# Side-chain swaps in a minibinder against adenylate kinase

The target was an adenylate kinase from an unclassified Rhizobium: MRIILLGPPGAGKGTQARHLATEYRIPQLSTGDMLRAAVSSGSDIGRKAADLMQSGELVPDDIVTGVVADRLFHEDCRTGFILDGFPRTIAQAQDLQKILRSSHAQIDAVISISVDENALAARIERRAEEARLSGQPVRDDDDPEVLKKRIHEFRQKIEPVVEFYETVGLLHTIDGMGSIERVSQQIDAILSAVRLSVNVKPTVASRF

The starting design was a 73-residue minibinder: GLENLTFDELLELIERADHSDPEAYREQARSYWLRFFRARRGPDWEPTPDQLDAFYDRLEMKFPNLRPYFARR

In silico complex, binder last:
């Protein structure tokens, strides 16, 4: 099962990715973690990424894509994976298609976690108030107006990626405003239907 | 119409269409796909070449028997 998770900041995307990684016994591939691992490994692509990150520059799409491509060749990715934070641009989505096509593979589902920015901002404000009352530091991302701006920016940048996956029938949008369990149930329902459509082996019996 | 189909139903409709003329079949497949998304995104929506290629890849992956109709030369 080869899955992409899309979602703005505050949508709980990482929590859902970890849950799916456990359930399907496939690796969660966070862009940040893959970049850090590439930097630590001392590979050519990792050194280029490190130089850009130290200078405060954004890592270009071709470098991010190279890091992802190297990671997808690992043995643990043979039966599937969950991409978390990639692709973020149409160029990255197109490159991912080429990488997978060369191995006769494809993405099975793209899950877009939808949020209500006003409701999410209200949750953040309650969390910040609780932290202040308990003496905990307020997180940098606990400013509701900063969060709303980041959600808006995410939506604008991700729209070409969403359209790309929608036009090939891989896009599934879920309501991210419920509990973690209700969000997980929506994802599980979608992936169960996708699994029946592609006749993929059950995760529980994966050693056979 | 097409606005009431799921994407999987669209692919099944295309698969069941007449295959006897490969050029006409490719054009019909493209036409159904284009109508499906114009019903959802508006009459002026135009696909990119990459979106069309990805659509053909999806058809070939779902229905391997269609590969001769959409494979690049």
């Amino acid at each position: 099962m080869r899955i992409i998770l899309l979602g703005p900041p505050g949508a709980g995307k990482g929590t859902q990715a970890r849950h799916l990684a456990t359930e399907y016994r496939i690796p969660q591939l966070s862009t940040g973690d893959m970049l850090r691992a590439a930097v630590s490994s001392g590979s050519d692509i990792g050194r280029k990424a490190a130089d850009l990150m130290q200078s405060g520059e954004l890592v270009p799409d071709d470098i991010v894509t190279g890091v992802v491509a190297d990671r997808l060749f690992h043995e643990d990715c043979r039966t599937g994976f969950i991409l978390d934070g990639f692709p973020r641009t149409i160029a990255q989505a197109q490159d991912l298609q080429k990488i997978l096509r060369s191995s006769h593979a494809q993405i099975d589902a793209v899950i877009s976690i939808s949020v209500d920015e006003n409701a999410l901002a209200a949750r953040i404000e309650r969390r910040a108030e609780e932290a202040r009352l308990s003496g905990q530091p307020v997180r940098d991302d606990d400013d509701p107006e900063v969060l709303k701006k980041r959600i808006h920016e995410f939506r604008q940048k991700i729209e070409p990626v969403v359209e790309f996956y929608e036009t090939v029938g891989l896009l599934h949008t879920i309501d991210g405003m419920g509990s973690i369990e209700r969000v997980s149930q929506q994802i599980d329902a979608i992936l169960s239907a996708v699994r029946l459509s592609v006749n993929v082996k059950p995760t529980v019996a994966s050693r056979f | 119409g097409l606005e009431n189909l799921t994407f999987d139903e669209l692919l099944e409709l295309i698969e069941r269409a007449d295959h006897s003329d490969p050029e006409a079949y490719r054009e019909q497949a493209r036409s159904y796909w284009l109508r499906f998304f114009r019903a959802r995104r508006g009459p002026d929506w135009e696909p990119t070449p990459d979106q069309l290629d990805a659509f053909y890849d999806r058809l070939e992956m779902k229905f391997p028997n269609l590969r001769p109709y959409f494979a690049r030369r």

The site centered on a helical stretch of the target containing the acidic Glu163 and Glu166 alongside Phe164, Thr167 and Val168, followed by a loop at Gly169 and Leu170. Another helix presented Gln94, Gln97 and Arg101, with Gln106 in a nearby loop. The binder met this surface with three helices and a loop.

All structures and outcomes here were computed by a predictive model, and none was tested experimentally. Each design was compared with its parent, the best design up to that point. Swapped residues always belong to the binder.

## Asp7 and Met37

Aspartate in place of Phe7, with methionine in place of Phe37, ranked worse. Phe7, on the binder's first helix, had rested against the target's Val168 and Gly169, while Phe37, on the second, had covered Glu166 and Thr167. Without both rings the binder could not be placed reliably, and neither swap could be blamed individually.

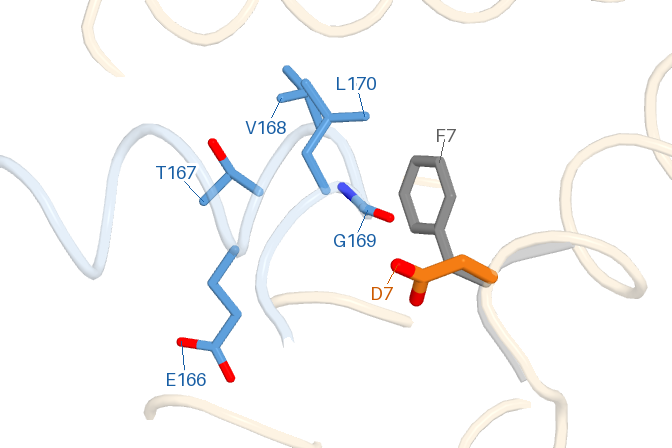
Aspartate (orange) in place of Phe7 (gray), overlaid on the parent's pose, with target residues Glu166 to Leu170 in blue. In every panel, a dashed line is a polar contact in that particular model; the discussion ignores those that don't recur across predictions.

## Asn50 and Tyr62

Asparagine in place of Asp50 and tyrosine in place of Lys62, both on the third helix, were together predicted to be neutral. Asn50 still touched the target's Gln94 but lacked the aspartate's hydrogen bond to it. Lys62 had only grazed the target's Ser197, whereas Tyr62 reached Lys201 through packing and a backbone hydrogen bond. The changes may have been minor or may have canceled out, and neither was kept.

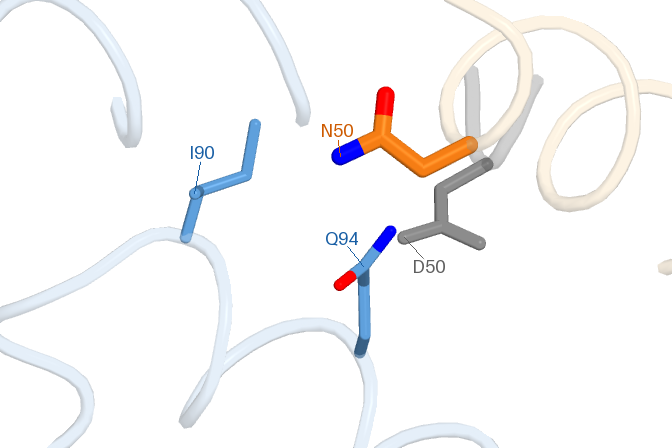
Asparagine in place of Asp50, near the target's Ile90 and Gln94.

## Met51

Methionine in place of Gln51 left the ranking about level. This third-helix glutamine had only brushed the target, while methionine settled against its Glu163 and Phe164. The closer contact brought no evident advantage, so Gln51 stayed.

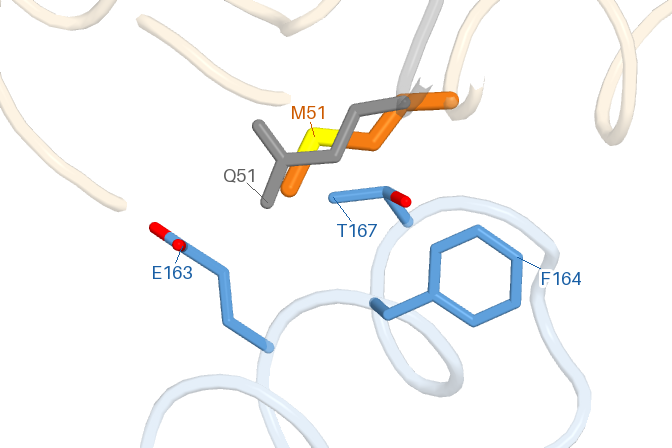
Methionine in place of Gln51, beside the target's Glu163, Phe164 and Thr167.

## His7

Histidine in place of Phe7 was computed to be unfavorable, and the binder's placement became uncertain. Histidine is also aromatic, but its smaller, more polar ring was probably a poorer cover for the target's Val168 and Gly169.

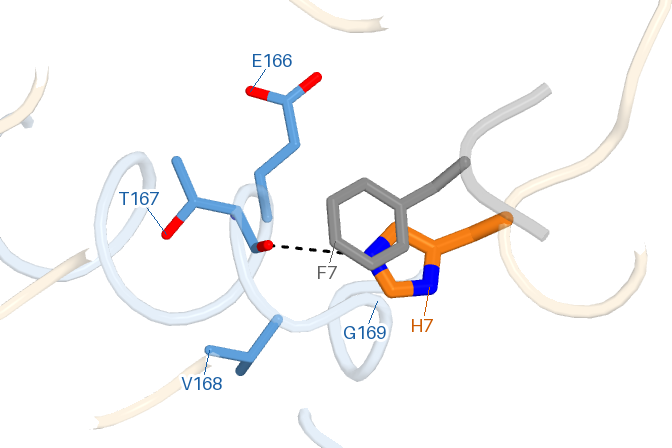
Histidine in place of Phe7, with target residues Glu166 to Gly169.

## Lys37 and Val62

Lysine in place of Phe37, combined with valine in place of Lys62, was inferior by the score and gave no dependable pose. A lysine might in principle pair with the target's Glu166, but it lacks the flat face that had covered Glu166 and Thr167. Since Lys62 had made so little contact, position 37 was the likelier cause.

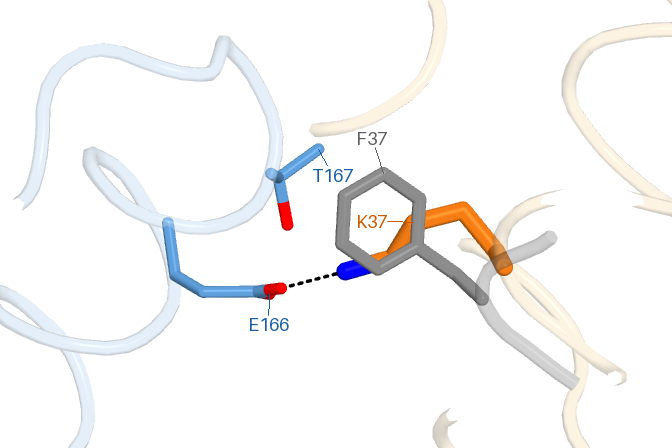
Lysine in place of Phe37, with the target's Glu166 and Thr167.

## Gln41 and Arg62

Glutamine in place of Arg41, with arginine in place of Lys62, was predicted to be deleterious. From the second helix, Arg41 had formed salt bridges with the target's Glu163 and Glu166, which uncharged glutamine cannot do. That plausibly explained why no clear binding mode emerged, though the swap was not made alone.

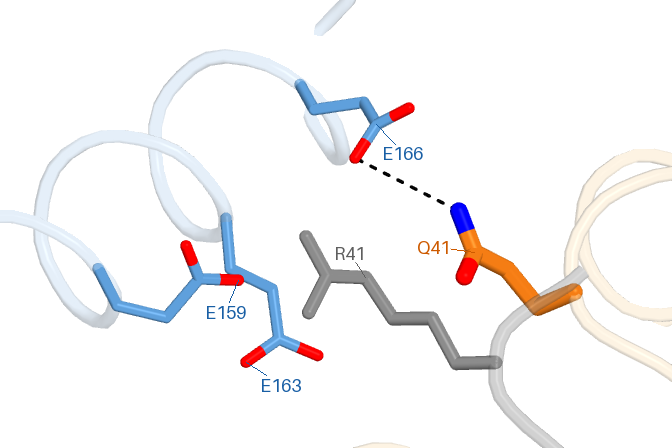
Glutamine in place of Arg41, with the target's Glu159, Glu163 and Glu166.

## Leu37 and Asp54

A design with leucine in place of Phe37 and aspartate in place of Ala54 ranked worse and had no trustworthy pose. Ala54, on the third helix, had sat against the target's Phe164, where a larger, charged group would be costly to bury. Leucine also removed the ring at position 37, so either swap could have been responsible.

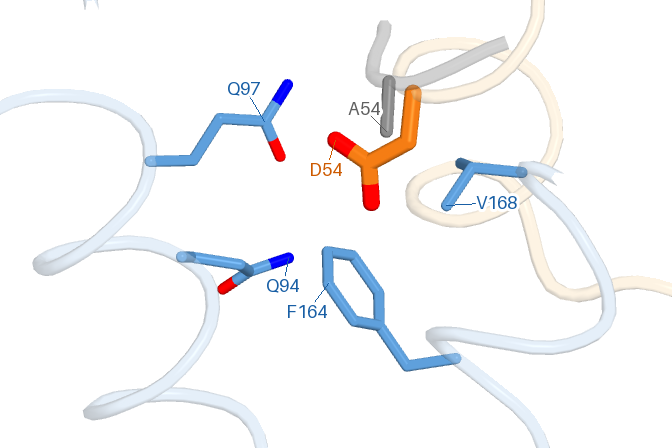
Aspartate in place of Ala54, with the target's Gln94, Gln97, Phe164 and Val168.

## Leu7 and Glu58

Leucine in place of Phe7, paired with glutamate in place of Arg58, was predicted to be damaging, and the docking was left unresolved. Arg58, on the third helix, had hydrogen-bonded to the backbone of the target's Val168. Glutamate cannot donate such a bond, and leucine changed the shape resting on that same valine, so both may have contributed.

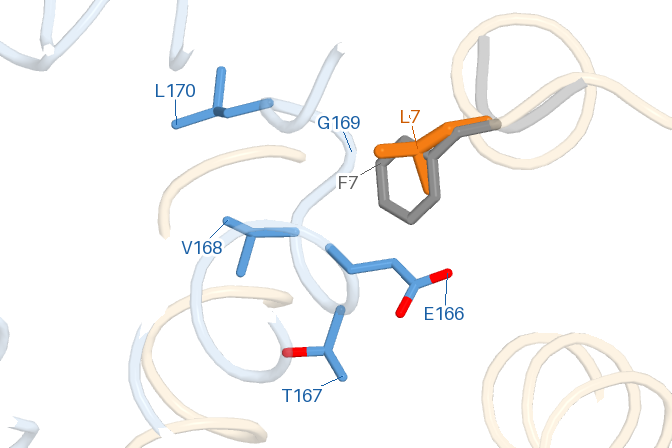
Leucine in place of Phe7, overlaid on the parent's pose, with target residues Glu166 to Leu170.

## Gln33

Glutamine in place of Trp33 was predicted to be tolerated. The second-helix tryptophan had touched the target's Thr167 and hydrogen-bonded to its backbone, whereas glutamine made no lasting contact. Elsewhere, the binder's Arg41 gained a salt bridge to Glu159 and its Gln51 a hydrogen bond to Glu163, perhaps compensating. The parent was retained.

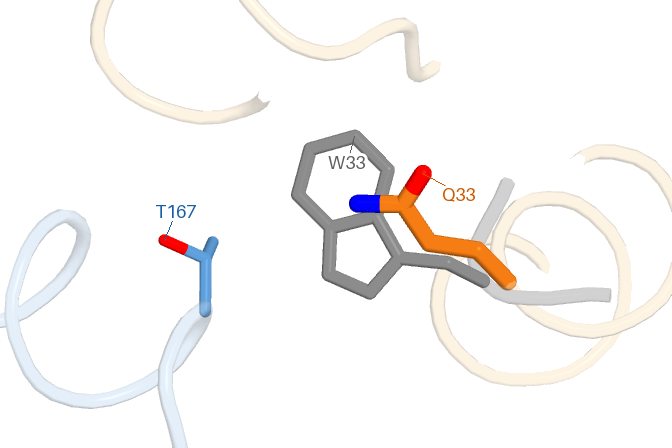
Glutamine in place of Trp33, near the target's Thr167.

## Asp51 and Asp58

Aspartate in place of both Gln51 and Arg58 was computed to be unfavorable, with no credible pose. The swaps put one negative charge near the target's Glu163 and another where arginine had bonded to the Val168 backbone. Repulsion, the missing donor or both could account for the result.

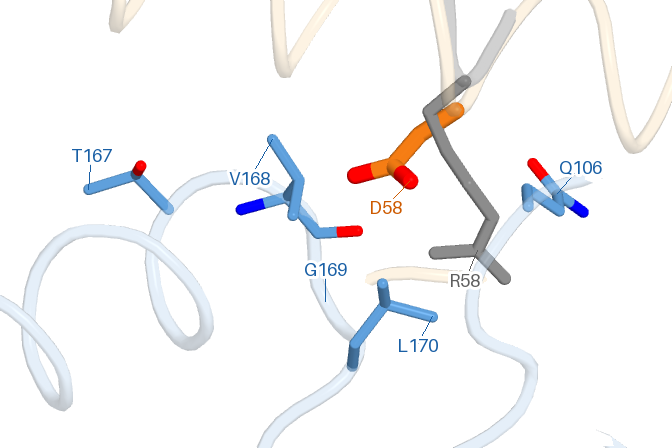
Aspartate in place of Arg58, overlaid on the parent's pose, with the target's Gln106 and Thr167 to Leu170.

## Lys41 and Phe61

Lysine in place of Arg41, together with phenylalanine in place of Met61, was superior by the score. Lysine preserved the salt bridges to the target's Glu163 and Glu166. On the third helix, Met61 had touched only Gln106, while the broader phenylalanine covered the target's Ala105 too. The binder's Gln51 also gained a hydrogen bond to Glu163. The credit could not be divided, and both swaps passed into the new parent.

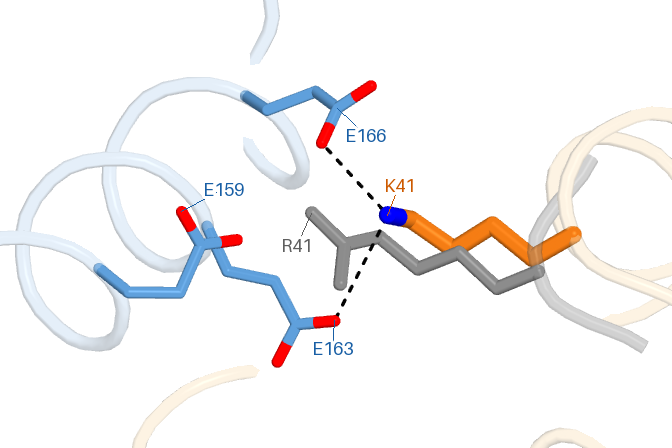
Lysine in place of Arg41, with the target's Glu159, Glu163 and Glu166.

## Arg62

Arginine in place of Lys62 was predicted to be neutral and was not kept. Neither side chain held a persistent contact with the target, consistent with a position outside the working interface.

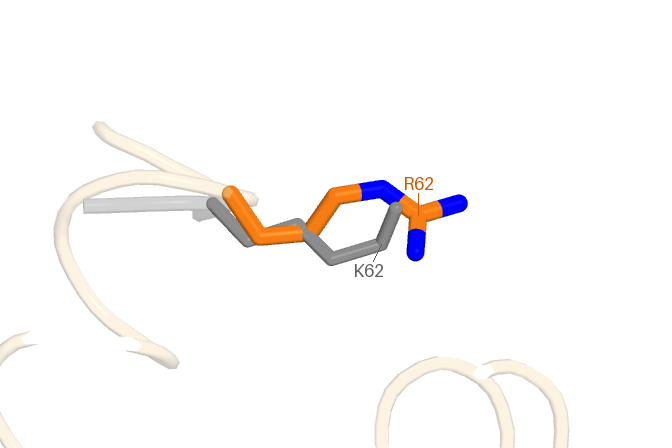
Arginine in place of Lys62, with no target residue near enough to draw.

## Ile7

Isoleucine in place of Phe7 was predicted to be strongly deleterious. In this parent the ring had lain across the target's Thr167, Val168 and Gly169, and without it the pose became unreliable. Isoleucine is hydrophobic but branched, which suggested that a broad, flat shape mattered as well as nonpolar character.

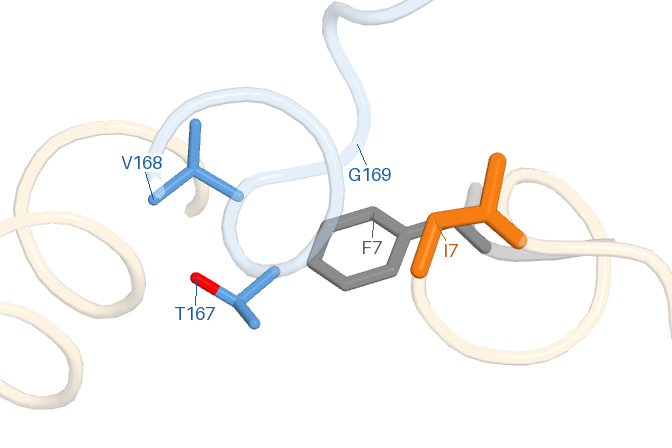
Isoleucine in place of Phe7, with the target's Thr167, Val168 and Gly169.

## Ala50

Alanine in place of Asp50 ranked far better. It gave up the hydrogen bond to the target's Gln94 but still packed against that residue, and it added contact with Phe164. A small, nonpolar, helix-favoring residue probably fitted beside that ring at less cost than a polar one. This would also explain why asparagine had brought no gain, although it had come with another swap in an earlier parent. Ala50 joined Lys41 and Phe61 in the new parent.

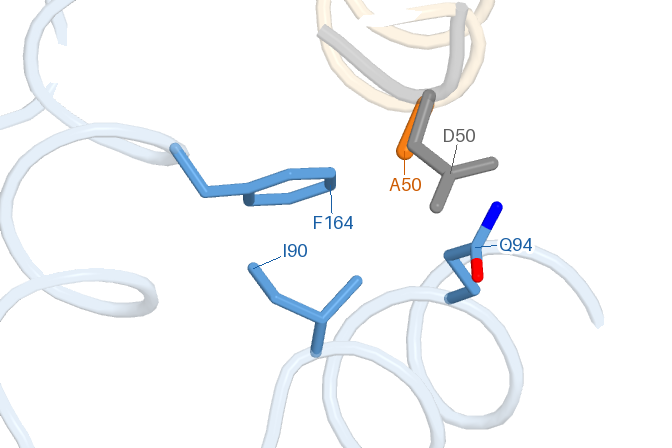
Alanine in place of Asp50, with the target's Ile90, Gln94 and Phe164.

## Met51 with Ala50 present

Methionine in place of Gln51 made no appreciable difference to the ranking. Glutamine had hydrogen-bonded to the target's Glu163 and touched Thr167, while methionine lay against both and Phe164. Trading the bond for packing seemed an even exchange, and Gln51 remained.

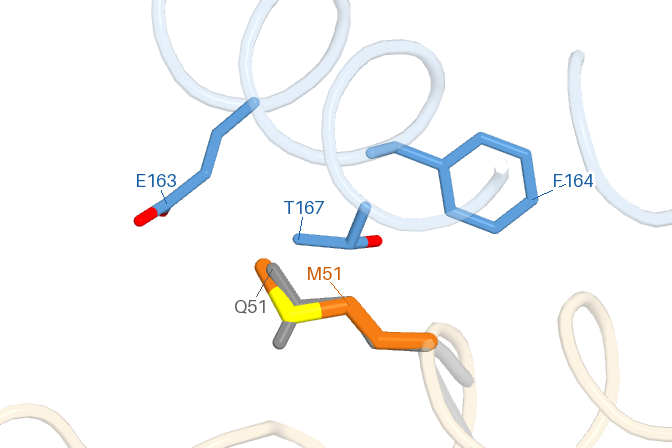
Methionine in place of Gln51, beside the target's Glu163, Phe164 and Thr167.

## Arg62 with Ala50 present

In this parent, arginine in place of Lys62 was predicted to be tolerated, without benefit. Lysine had no stable partner and arginine merely skimmed the target's Lys201, so the swap was dropped.

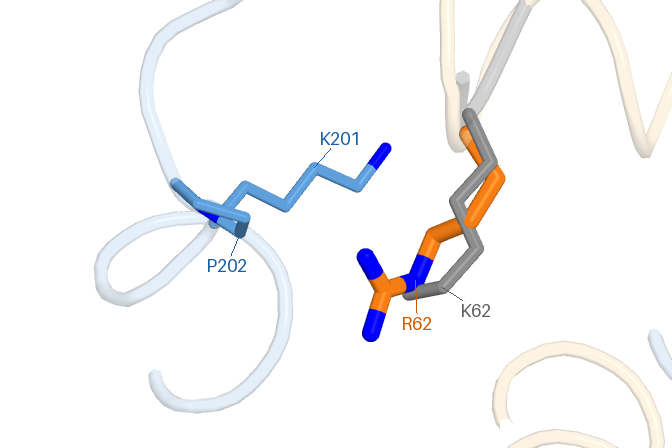
Arginine in place of Lys62, near the target's Lys201 and Pro202.

## Tyr7 and Gly37

Tyrosine in place of Phe7, with glycine in place of Phe37, was computed to be highly unfavorable. Tyrosine kept the contacts with the target's Val168 and Gly169 and added a hydrogen bond to the Thr167 backbone, but glycine lost hold of Glu166 and Thr167. The binder shifted: its Trp33 lost the bond to Thr167, and its Lys41 left Glu163 for Thr167. Removing the ring at position 37, and putting flexible glycine into a helix, seemed the likelier cause, though tyrosine was never tried alone.

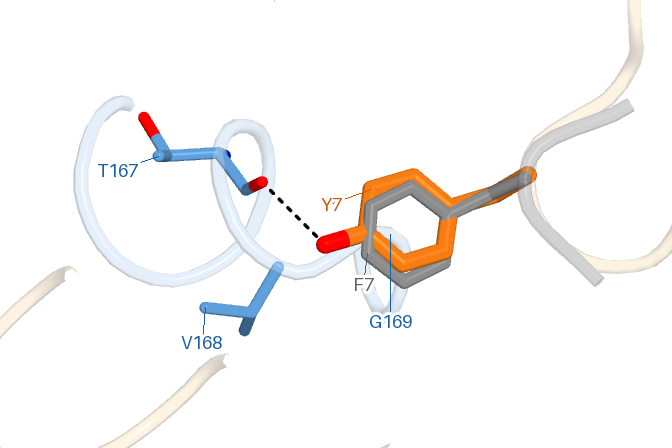
Tyrosine in place of Phe7, with the target's Thr167, Val168 and Gly169.

## The final design

The best design carried lysine in place of Arg41, alanine in place of Asp50 and phenylalanine in place of Met61. It ranked far better than the start, and its interface was predicted with confidence.

Its sequence was: GLENLTFDELLELIERADHSDPEAYREQARSYWLRFFRARKGPDWEPTPAQLDAFYDRLEFKFPNLRPYFARR

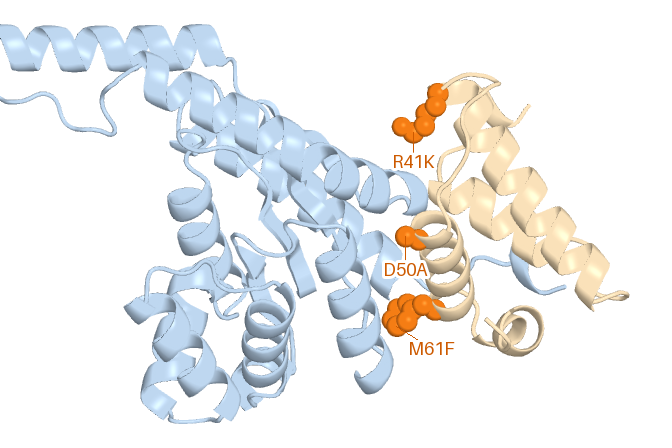
The final complex, with the target pale blue, the binder pale orange and the side chains that differ from the start as orange spheres.

## What the predictions favored against this target

The predictions favored flat, nonpolar rings over the target's Glu166 to Gly169, supplied by the binder's Phe7 and Phe37. Histidine and isoleucine at position 7 each ranked worse alone. Every design lacking Phe37 also ranked worse, though always with a second swap.

The target's Glu163 and Glu166 appeared to call for a positive charge at binder position 41. Its Phe164 suited small nonpolar residues at positions 50 and 54, with Ala50 giving the clearest predicted gain. The binder's Arg58 hydrogen-bonded to the Val168 backbone, and its Phe61, adopted jointly with Lys41, covered the loop from His104 to Gln106. Untested support came from the binder's Trp45, Asp53 and Asp57, which engaged the target's Glu163, Gln97 and Arg101, respectively.

Binder positions 33, 51 and 62 allowed some variation without predicted gain. The predictions argued against giving up either ring at 7 and 37 or the charge at 41 and, on the evidence of paired swaps, against acidic side chains at 51, 54 and 58.